The target was a putative DNA-binding helix-turn-helix protein from Candidatus Terasakiella magnetica.

Target sequence: MNKGEFIKIAQFLTGEKEKWLDQMHVLTQISKPHLVSYGKGERDIPNVHALFLRHMYYLLKVYPDLYVDLNVLMRKPVTCDETLPNYKDISQKTALLGKIKSLEQQLRKIHRLSDIDKSNDD

Starting binder sequence: MEQEFVIRGYRITVTTSEVGREGDRRLFRHRVLVRDERGEPLFEKIFYRVRRIPGPVSEEDERELRELAALIADAAALYADVILDQRRSQ

This is the structural model for those sequences.
Amino acid sequence: MNKGEFIKIAQFLTGEKEKWLDQMHVLTQISKPHLVSYGKGERDIPNVHALFLRHMYYLLKVYPDLYVDLNVLMRKPVTCDETLPNYKDISQKTALLGKIKSLEQQLRKIHRLSDIDKSNDD
Amino acid sequence: MEQEFVIRGYRITVTTSEVGREGDRRLFRHRVLVRDERGEPLFEKIFYRVRRIPGPVSEEDERELRELAALIADAAALYADVILDQRRSQ
């Protein structure tokens, strides 16, 4: 993966042309110094990182209305999350029409990342 | 609907449920739990998607939900590799 492909994926995943660094760190858990170096082409991108980034790019390209909840907690053996986390800034992409407002309100409480709002068609 | 995957040595459970509805627009939640080979939980992720389904959920709709869950499981397995790679760098 070269720097051009990395920047394209970073911009797509975050919806930011320039200010993608913080969201990329949250999304990938890759350190900010490494992400900066990848964007400048100053460091080779490990295959482990490249495979993940390409798969996320493919997944969200095929399913552009898919939302990722970035506030995921590591769990003990308990397999049930009985309450959704309360997120202050959750947004979503609706299919093509803004008639789904009650569900959007619930998603706004859950989801912190919103590439769809930045590509807004309304 | 619940699906279990073994990918790259991880045990991944994807639970897909309808959690909201407005007319023919349905909100699906995909809950992803990733465990290591020993069954120890590593992390959980949640994905949401709105679908337009005007009638009962068809076989084609169910197939698409299963296909999406598989792609999500692949993403979760690759993410687990990234996280563990970061920890080994310590």

All structures and effects described here were predicted, and none came from a binding measurement.

Applied to the starting sequence, F47I + L71V was predicted to disfavor binding. On the binder's fourth strand, Phe47 had touched target Leu66 and Val68, whereas isoleucine reached only Leu66. In the binder's helix, Leu71 had met target Tyr58, Leu59 and Tyr63 and made a backbone hydrogen bond to His55; valine kept only Leu59. The smaller side chains probably covered too little hydrophobic surface, and the mutant was dropped.

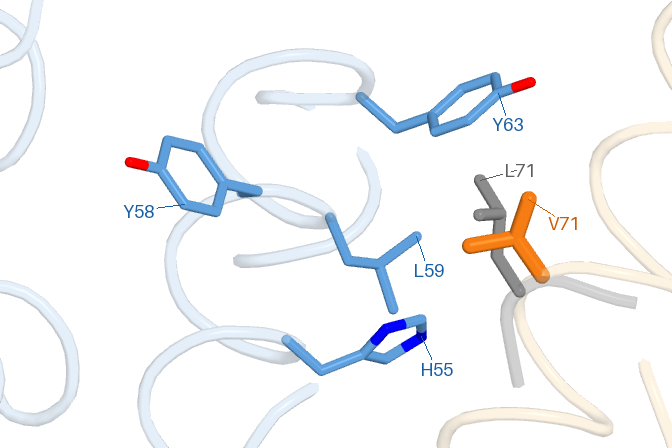
L71V, with the old side chain in gray, the new one in orange, and target His55, Tyr58, Leu59 and Tyr63 in blue. Here and below, any dashes link polar atoms that lie close in one sampled model; the text goes by what most predictions agree on, which may be fewer bonds.

Our calculations indicated that G20A + L68F disfavored complex formation. Ala20, on the second strand, picked up target Ile100, and helical Phe68 met target Tyr63 and Leu66 as leucine had. However, the binder moved: its Val50 gained a backbone hydrogen bond to target Asp65, but its Arg49 lost the salt bridge to that residue and its Glu64 left target Tyr63. The larger ring may have displaced these neighbors.

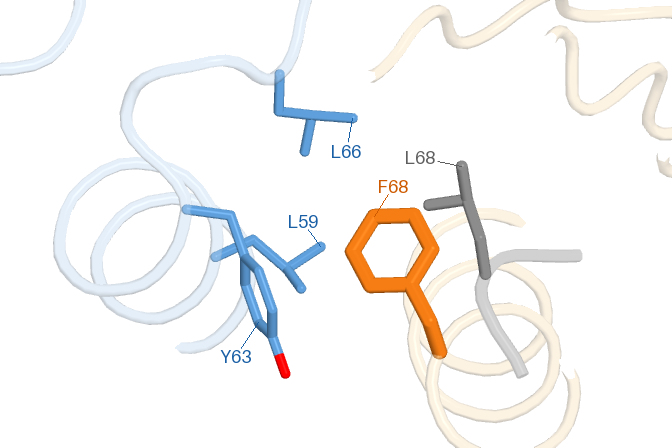
L68F beside target Leu59, Tyr63 and Leu66.

With R31M + V82I, the binder was expected to hold the target about as tightly as the parent sequence. Position 31, on the third strand, had hardly been involved. Helical Val82 had sat among target Ile30, Val48, His49 and Phe52, and isoleucine retained only the last two. Hydrogen bonds to target His49 and His55 also disappeared, so the contacts did not explain the even result. Neither edit was kept.

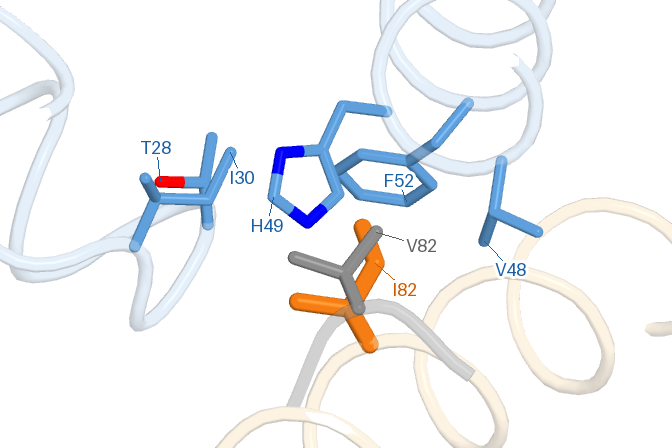
V82I among target Thr28, Ile30, Val48, His49 and Phe52.

Applied to the parent sequence, Y79N was predicted to disfavor binding strongly. The binder's helical Tyr79 had rested against target Thr28, Gln29 and Phe52, and without it the complex could not be modelled reliably. A small polar amide was presumably a poor substitute for a broad aromatic ring on this surface.

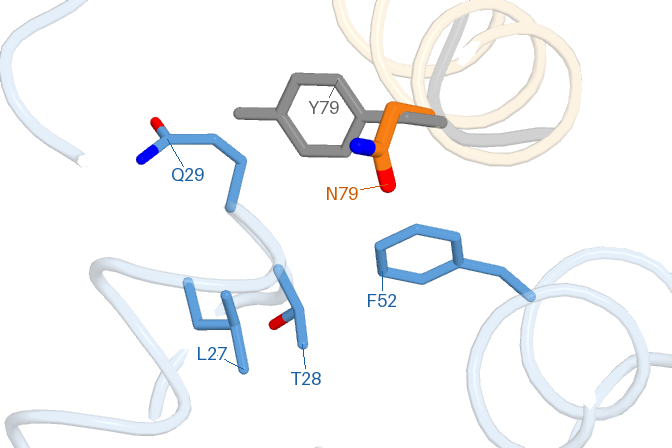
Y79N laid onto the parent pose, near target Leu27, Thr28, Gln29 and Phe52.

Our calculations indicated that A75D + Y79K heavily disfavored complex formation. Binder Ala75 had made a backbone hydrogen bond to target His55, one helical turn from Tyr79. Again, no trustworthy arrangement emerged. Burying charges on this largely nonpolar face would likely be costly, although losing the tyrosine might have been enough by itself.

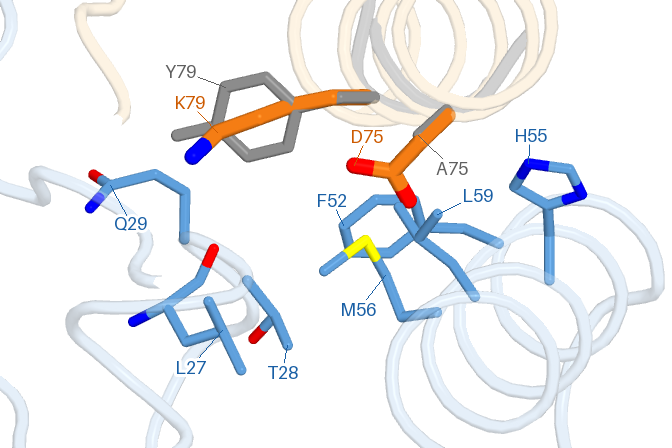
A75D + Y79K laid onto the parent pose, near target Thr28, Gln29, Phe52 and His55.

For V50I + E64D, predicted binding was about as tight as for the parent sequence. On the fourth strand, Val50 had only grazed target Asp65, while isoleucine reached target Leu103. In the helix, the shorter Asp64 gave up most of glutamate's contact with target Tyr63. Gain and loss may have cancelled, and the parent sequence stayed.

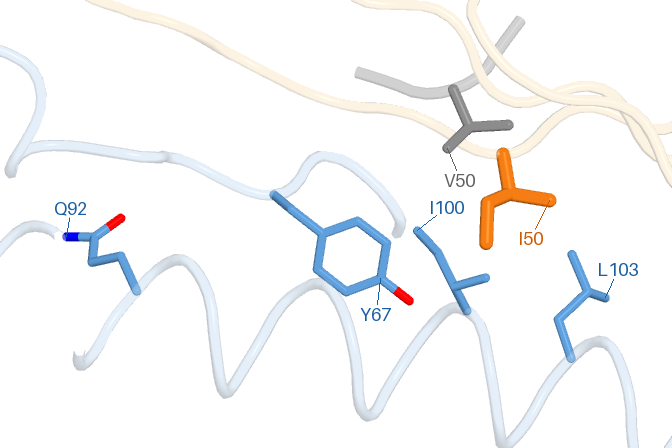
V50I with target Tyr67, Gln92, Ile100 and Leu103.

Applied to the parent sequence, D85G was predicted to be binding-neutral. Near the end of the binder's helix, glycine lost the hydrogen bond from Asp85 to target His49 and offered no lasting contact in its place. That bond seemed to contribute little, perhaps because water could replace it at the interface edge. The edit was set aside.

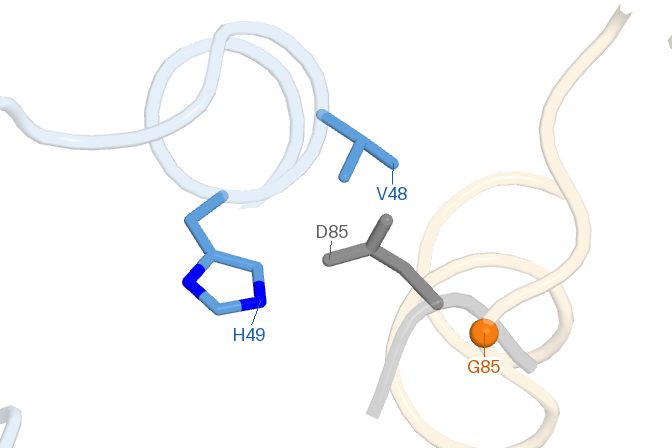
D85G near target Val48 and His49.

Our calculations indicated that R21Q + L68Y strongly disfavored complex formation. Position 21, on the second strand, stayed clear of the target. Tyr68 kept target Leu66 but lost Tyr63, and the repositioned binder lost the backbone hydrogen bond between its Ile46 and target Asp69. New contacts with target Leu96, Lys99 and Ile100 did not compensate. Together with the L68F mutant, this suggested that rings fitted poorly here, though neither was tested alone.

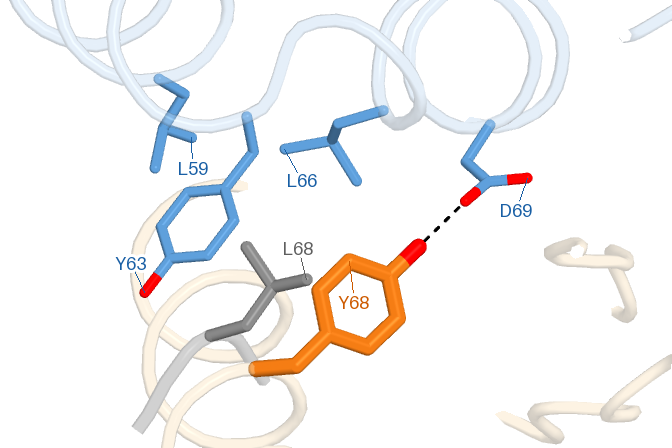
L68Y with target Leu59, Tyr63, Leu66 and Asp69.

With R49H + D81S, the binder was predicted to bind more tightly. On the fourth strand, Arg49 had touched target Tyr63, Asp65 and Leu66, with a salt bridge to Asp65; histidine kept only Tyr63. Helical position 81 just brushed target Val48 before and after. The gains lay elsewhere: binder Val50 made a backbone hydrogen bond to target Asp65, binder Asp85 met target Val48, and binder Gln86 hydrogen-bonded to target His34. Better seating plausibly outweighed the lost salt bridge, but neither edit could be credited alone. This mutant became the parent sequence.

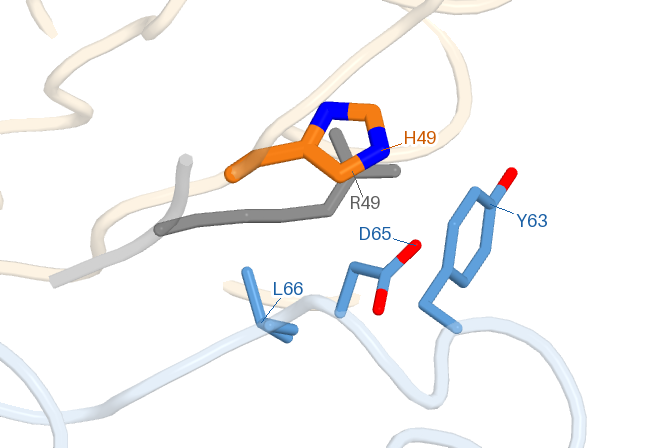
R49H beside target Tyr63, Asp65 and Leu66.

Applied to the new parent sequence, L71F + Q86I was predicted to disfavor binding. Phe71 preserved the backbone hydrogen bond to target His55 and the contacts with Leu59 and Tyr63. At the helix end, Ile86 touched target Gln29 and Ile30 but could not make glutamine's hydrogen bonds to His34 and the Ser31 backbone. Their loss was a likely cause, though the bulkier Phe71 may have contributed.

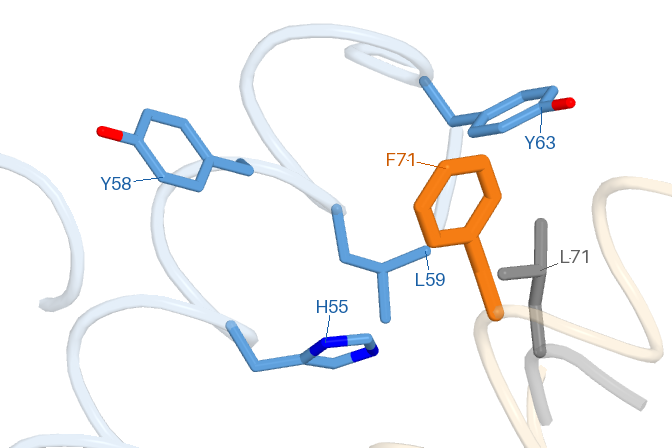
L71F among target His55, Tyr58, Leu59 and Tyr63.

Our calculations indicated that F43R + E64M was neutral toward complex formation. Phe43, on the fourth strand, had by now only skimmed target Val72 and Leu73, and arginine found no regular partner. Met64 leaned on target Tyr63 as glutamate had, suggesting that this contact did not require a charge. The edits were not retained.

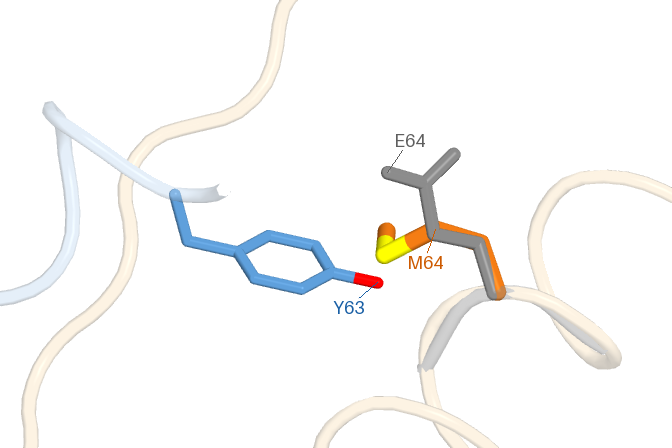
E64M beside target Tyr63, with the old binder laid onto the new pose.

For E64F + D85N, predicted binding was much looser. Phe64 still touched target Tyr63, and Asn85 kept both the contact with target Val48 and the hydrogen bond to target His49. Yet binder His49 left target Tyr63, binder Val50 lost its backbone bond to target Asp65, and binder Gln86 lost its bond to the target Ser31 backbone. The damage appeared to come from the binder's overall movement, and could not be assigned to either edit.

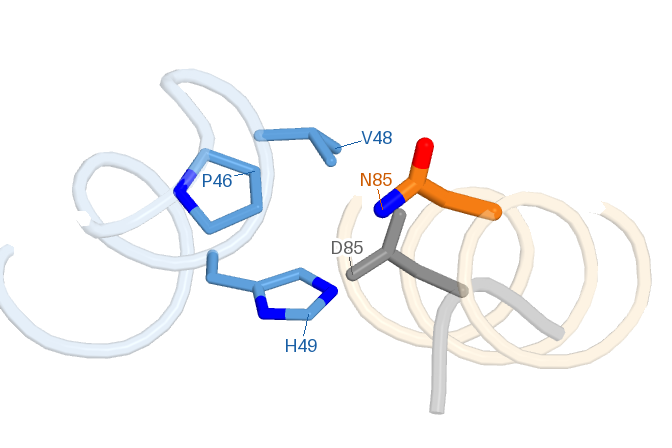
D85N near target Pro46, Val48 and His49.

Applied to the parent sequence, I46Q was predicted to be binding-neutral. This fourth-strand position bonded to target Asp69 through its backbone with either residue, which probably explained the tolerance. Binder Val50 lost its backbone bond to target Asp65 without evident cost. Isoleucine was retained.

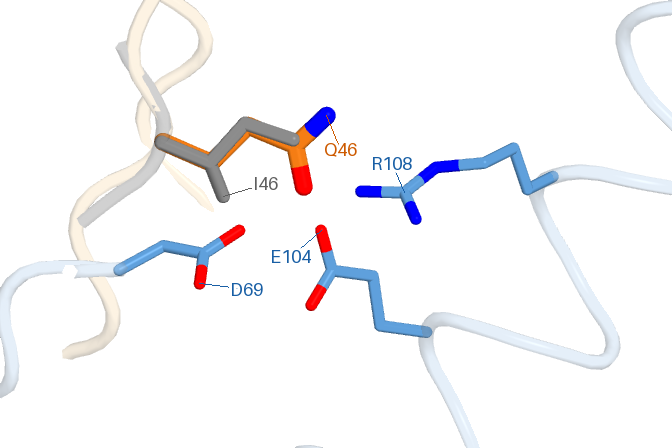
I46Q with target Asp69, Glu104 and Arg108, the old binder laid onto the new pose.

Our calculations indicated that R25Y + L42Y was neutral toward complex formation. On the third strand, Arg25 had had no stable partner, whereas tyrosine hydrogen-bonded to target Asp89 and touched Gln92 and Lys93. On the fourth, Tyr42 lost leucine's faint contact with target Leu73 and Arg75. Binder Ile46 also lost its backbone bond to target Asp69, possibly offsetting the new patch. The parent sequence stood.

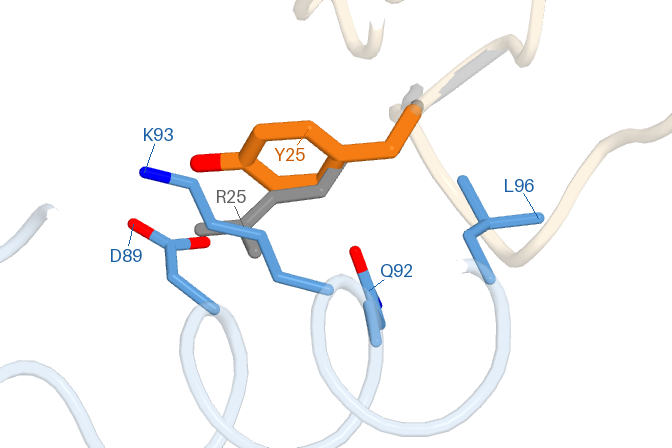
R25Y with target Asp89, Gln92, Lys93 and Leu96, the old binder laid onto the new pose.

With Q86E, the binder was predicted to grip the target more tightly. Glu86 kept glutamine's contact with target Ile30 and its hydrogen bonds to His34 and the Ser31 backbone. It added a bond to the Ser31 side chain and nestled against target His34 and His49. A carboxylate is a strong acceptor, and it likely suited this cluster of donors better than an amide. The edit was carried forward.

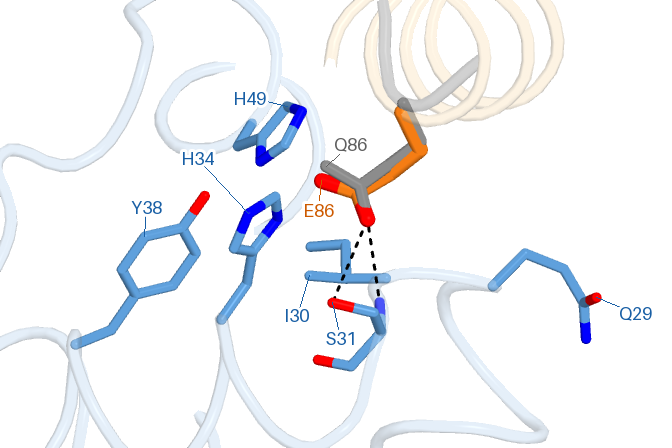
Q86E among target Ile30, Ser31, His34 and His49, with the old binder laid onto the new pose.

Applied to this parent sequence, D74E was predicted to be binding-neutral. Both acids lay against target His55 from the binder's helix, and the extra methylene found no new partner. The edit was not adopted.

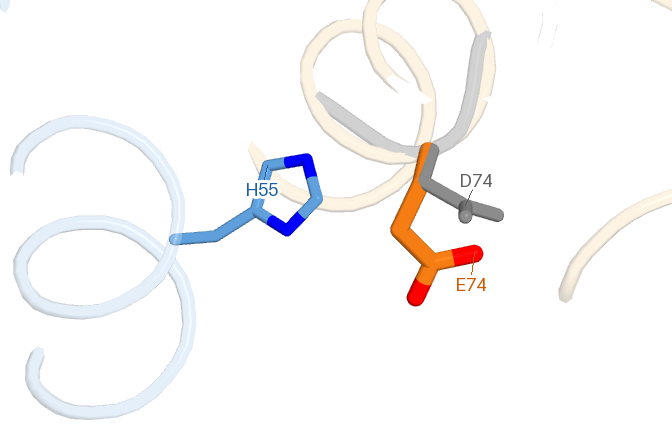
D74E beside target His55, with the old binder laid onto the new pose.

Our calculations indicated that V50I alone was neutral toward complex formation. Like valine, Ile50 bonded backbone to backbone with target Asp65 and touched Tyr67. It also reached target Ile100 and Glu104, but this added surface brought no clear benefit, and valine stayed.

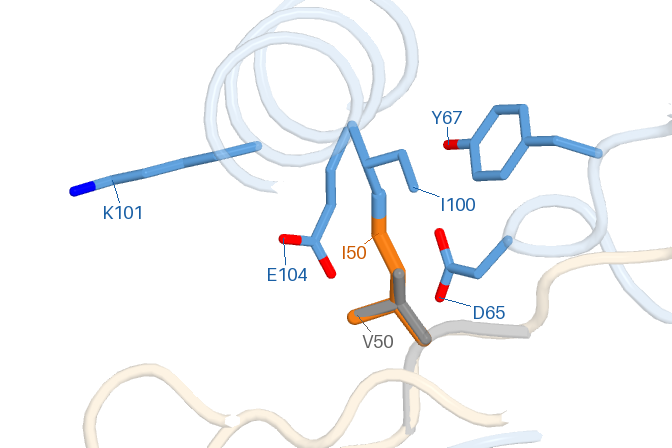
V50I with target Asp65, Tyr67, Ile100 and Glu104, the old binder laid onto the new pose.

The best design carried R49H + D81S + Q86E. It was predicted to bind far better than the starting sequence, with a confidently modelled interface.

Final binder sequence: MEQEFVIRGYRITVTTSEVGREGDRRLFRHRVLVRDERGEPLFEKIFYHVRRIPGPVSEEDERELRELAALIADAAALYASVILDERRSQ

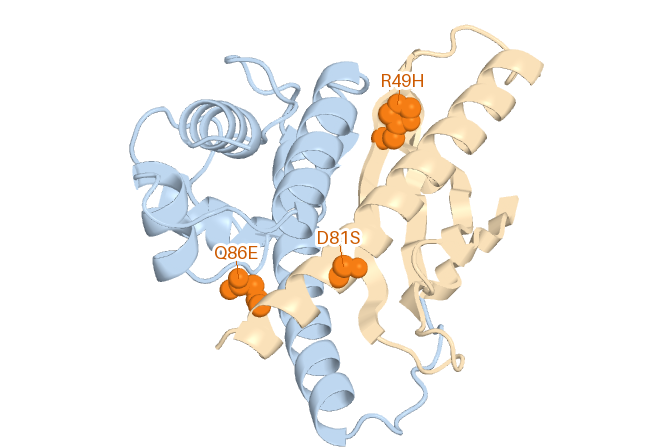
The final complex, with the target in pale blue, the binder in pale orange and side chains that differ from the start as orange spheres.

Overall, the predictions favored a binder that presented a strand edge and a mostly hydrophobic helix face. Binder positions 46, 48 and 50 paired through their backbones with target Asp69, Tyr67 and Asp65, and the side chains at 46 and 50 tolerated the changes tried. The leading designs kept Phe47 against target Leu66 and Val68, and medium-sized leucines at 68 and 71 around target Tyr63. Further along the helix, they kept small Ala75 by target His55, and Leu78, aromatic Tyr79 and Val82 around target Phe52. At position 86, the predictions preferred glutamate, accepting hydrogen bonds from target Ser31 and His34. Histidine at 49 and serine at 81 were favored as a pair.

The clearest thing to avoid was replacing Tyr79 with a small polar or charged residue. Mutants with rings at 64, 68 or 71, smaller side chains at 47 and 71, aspartate at 75 or isoleucine at 86 also fared worse, though each of these came with another edit. Extra contacts with the target's C-terminal region brought no predicted gain.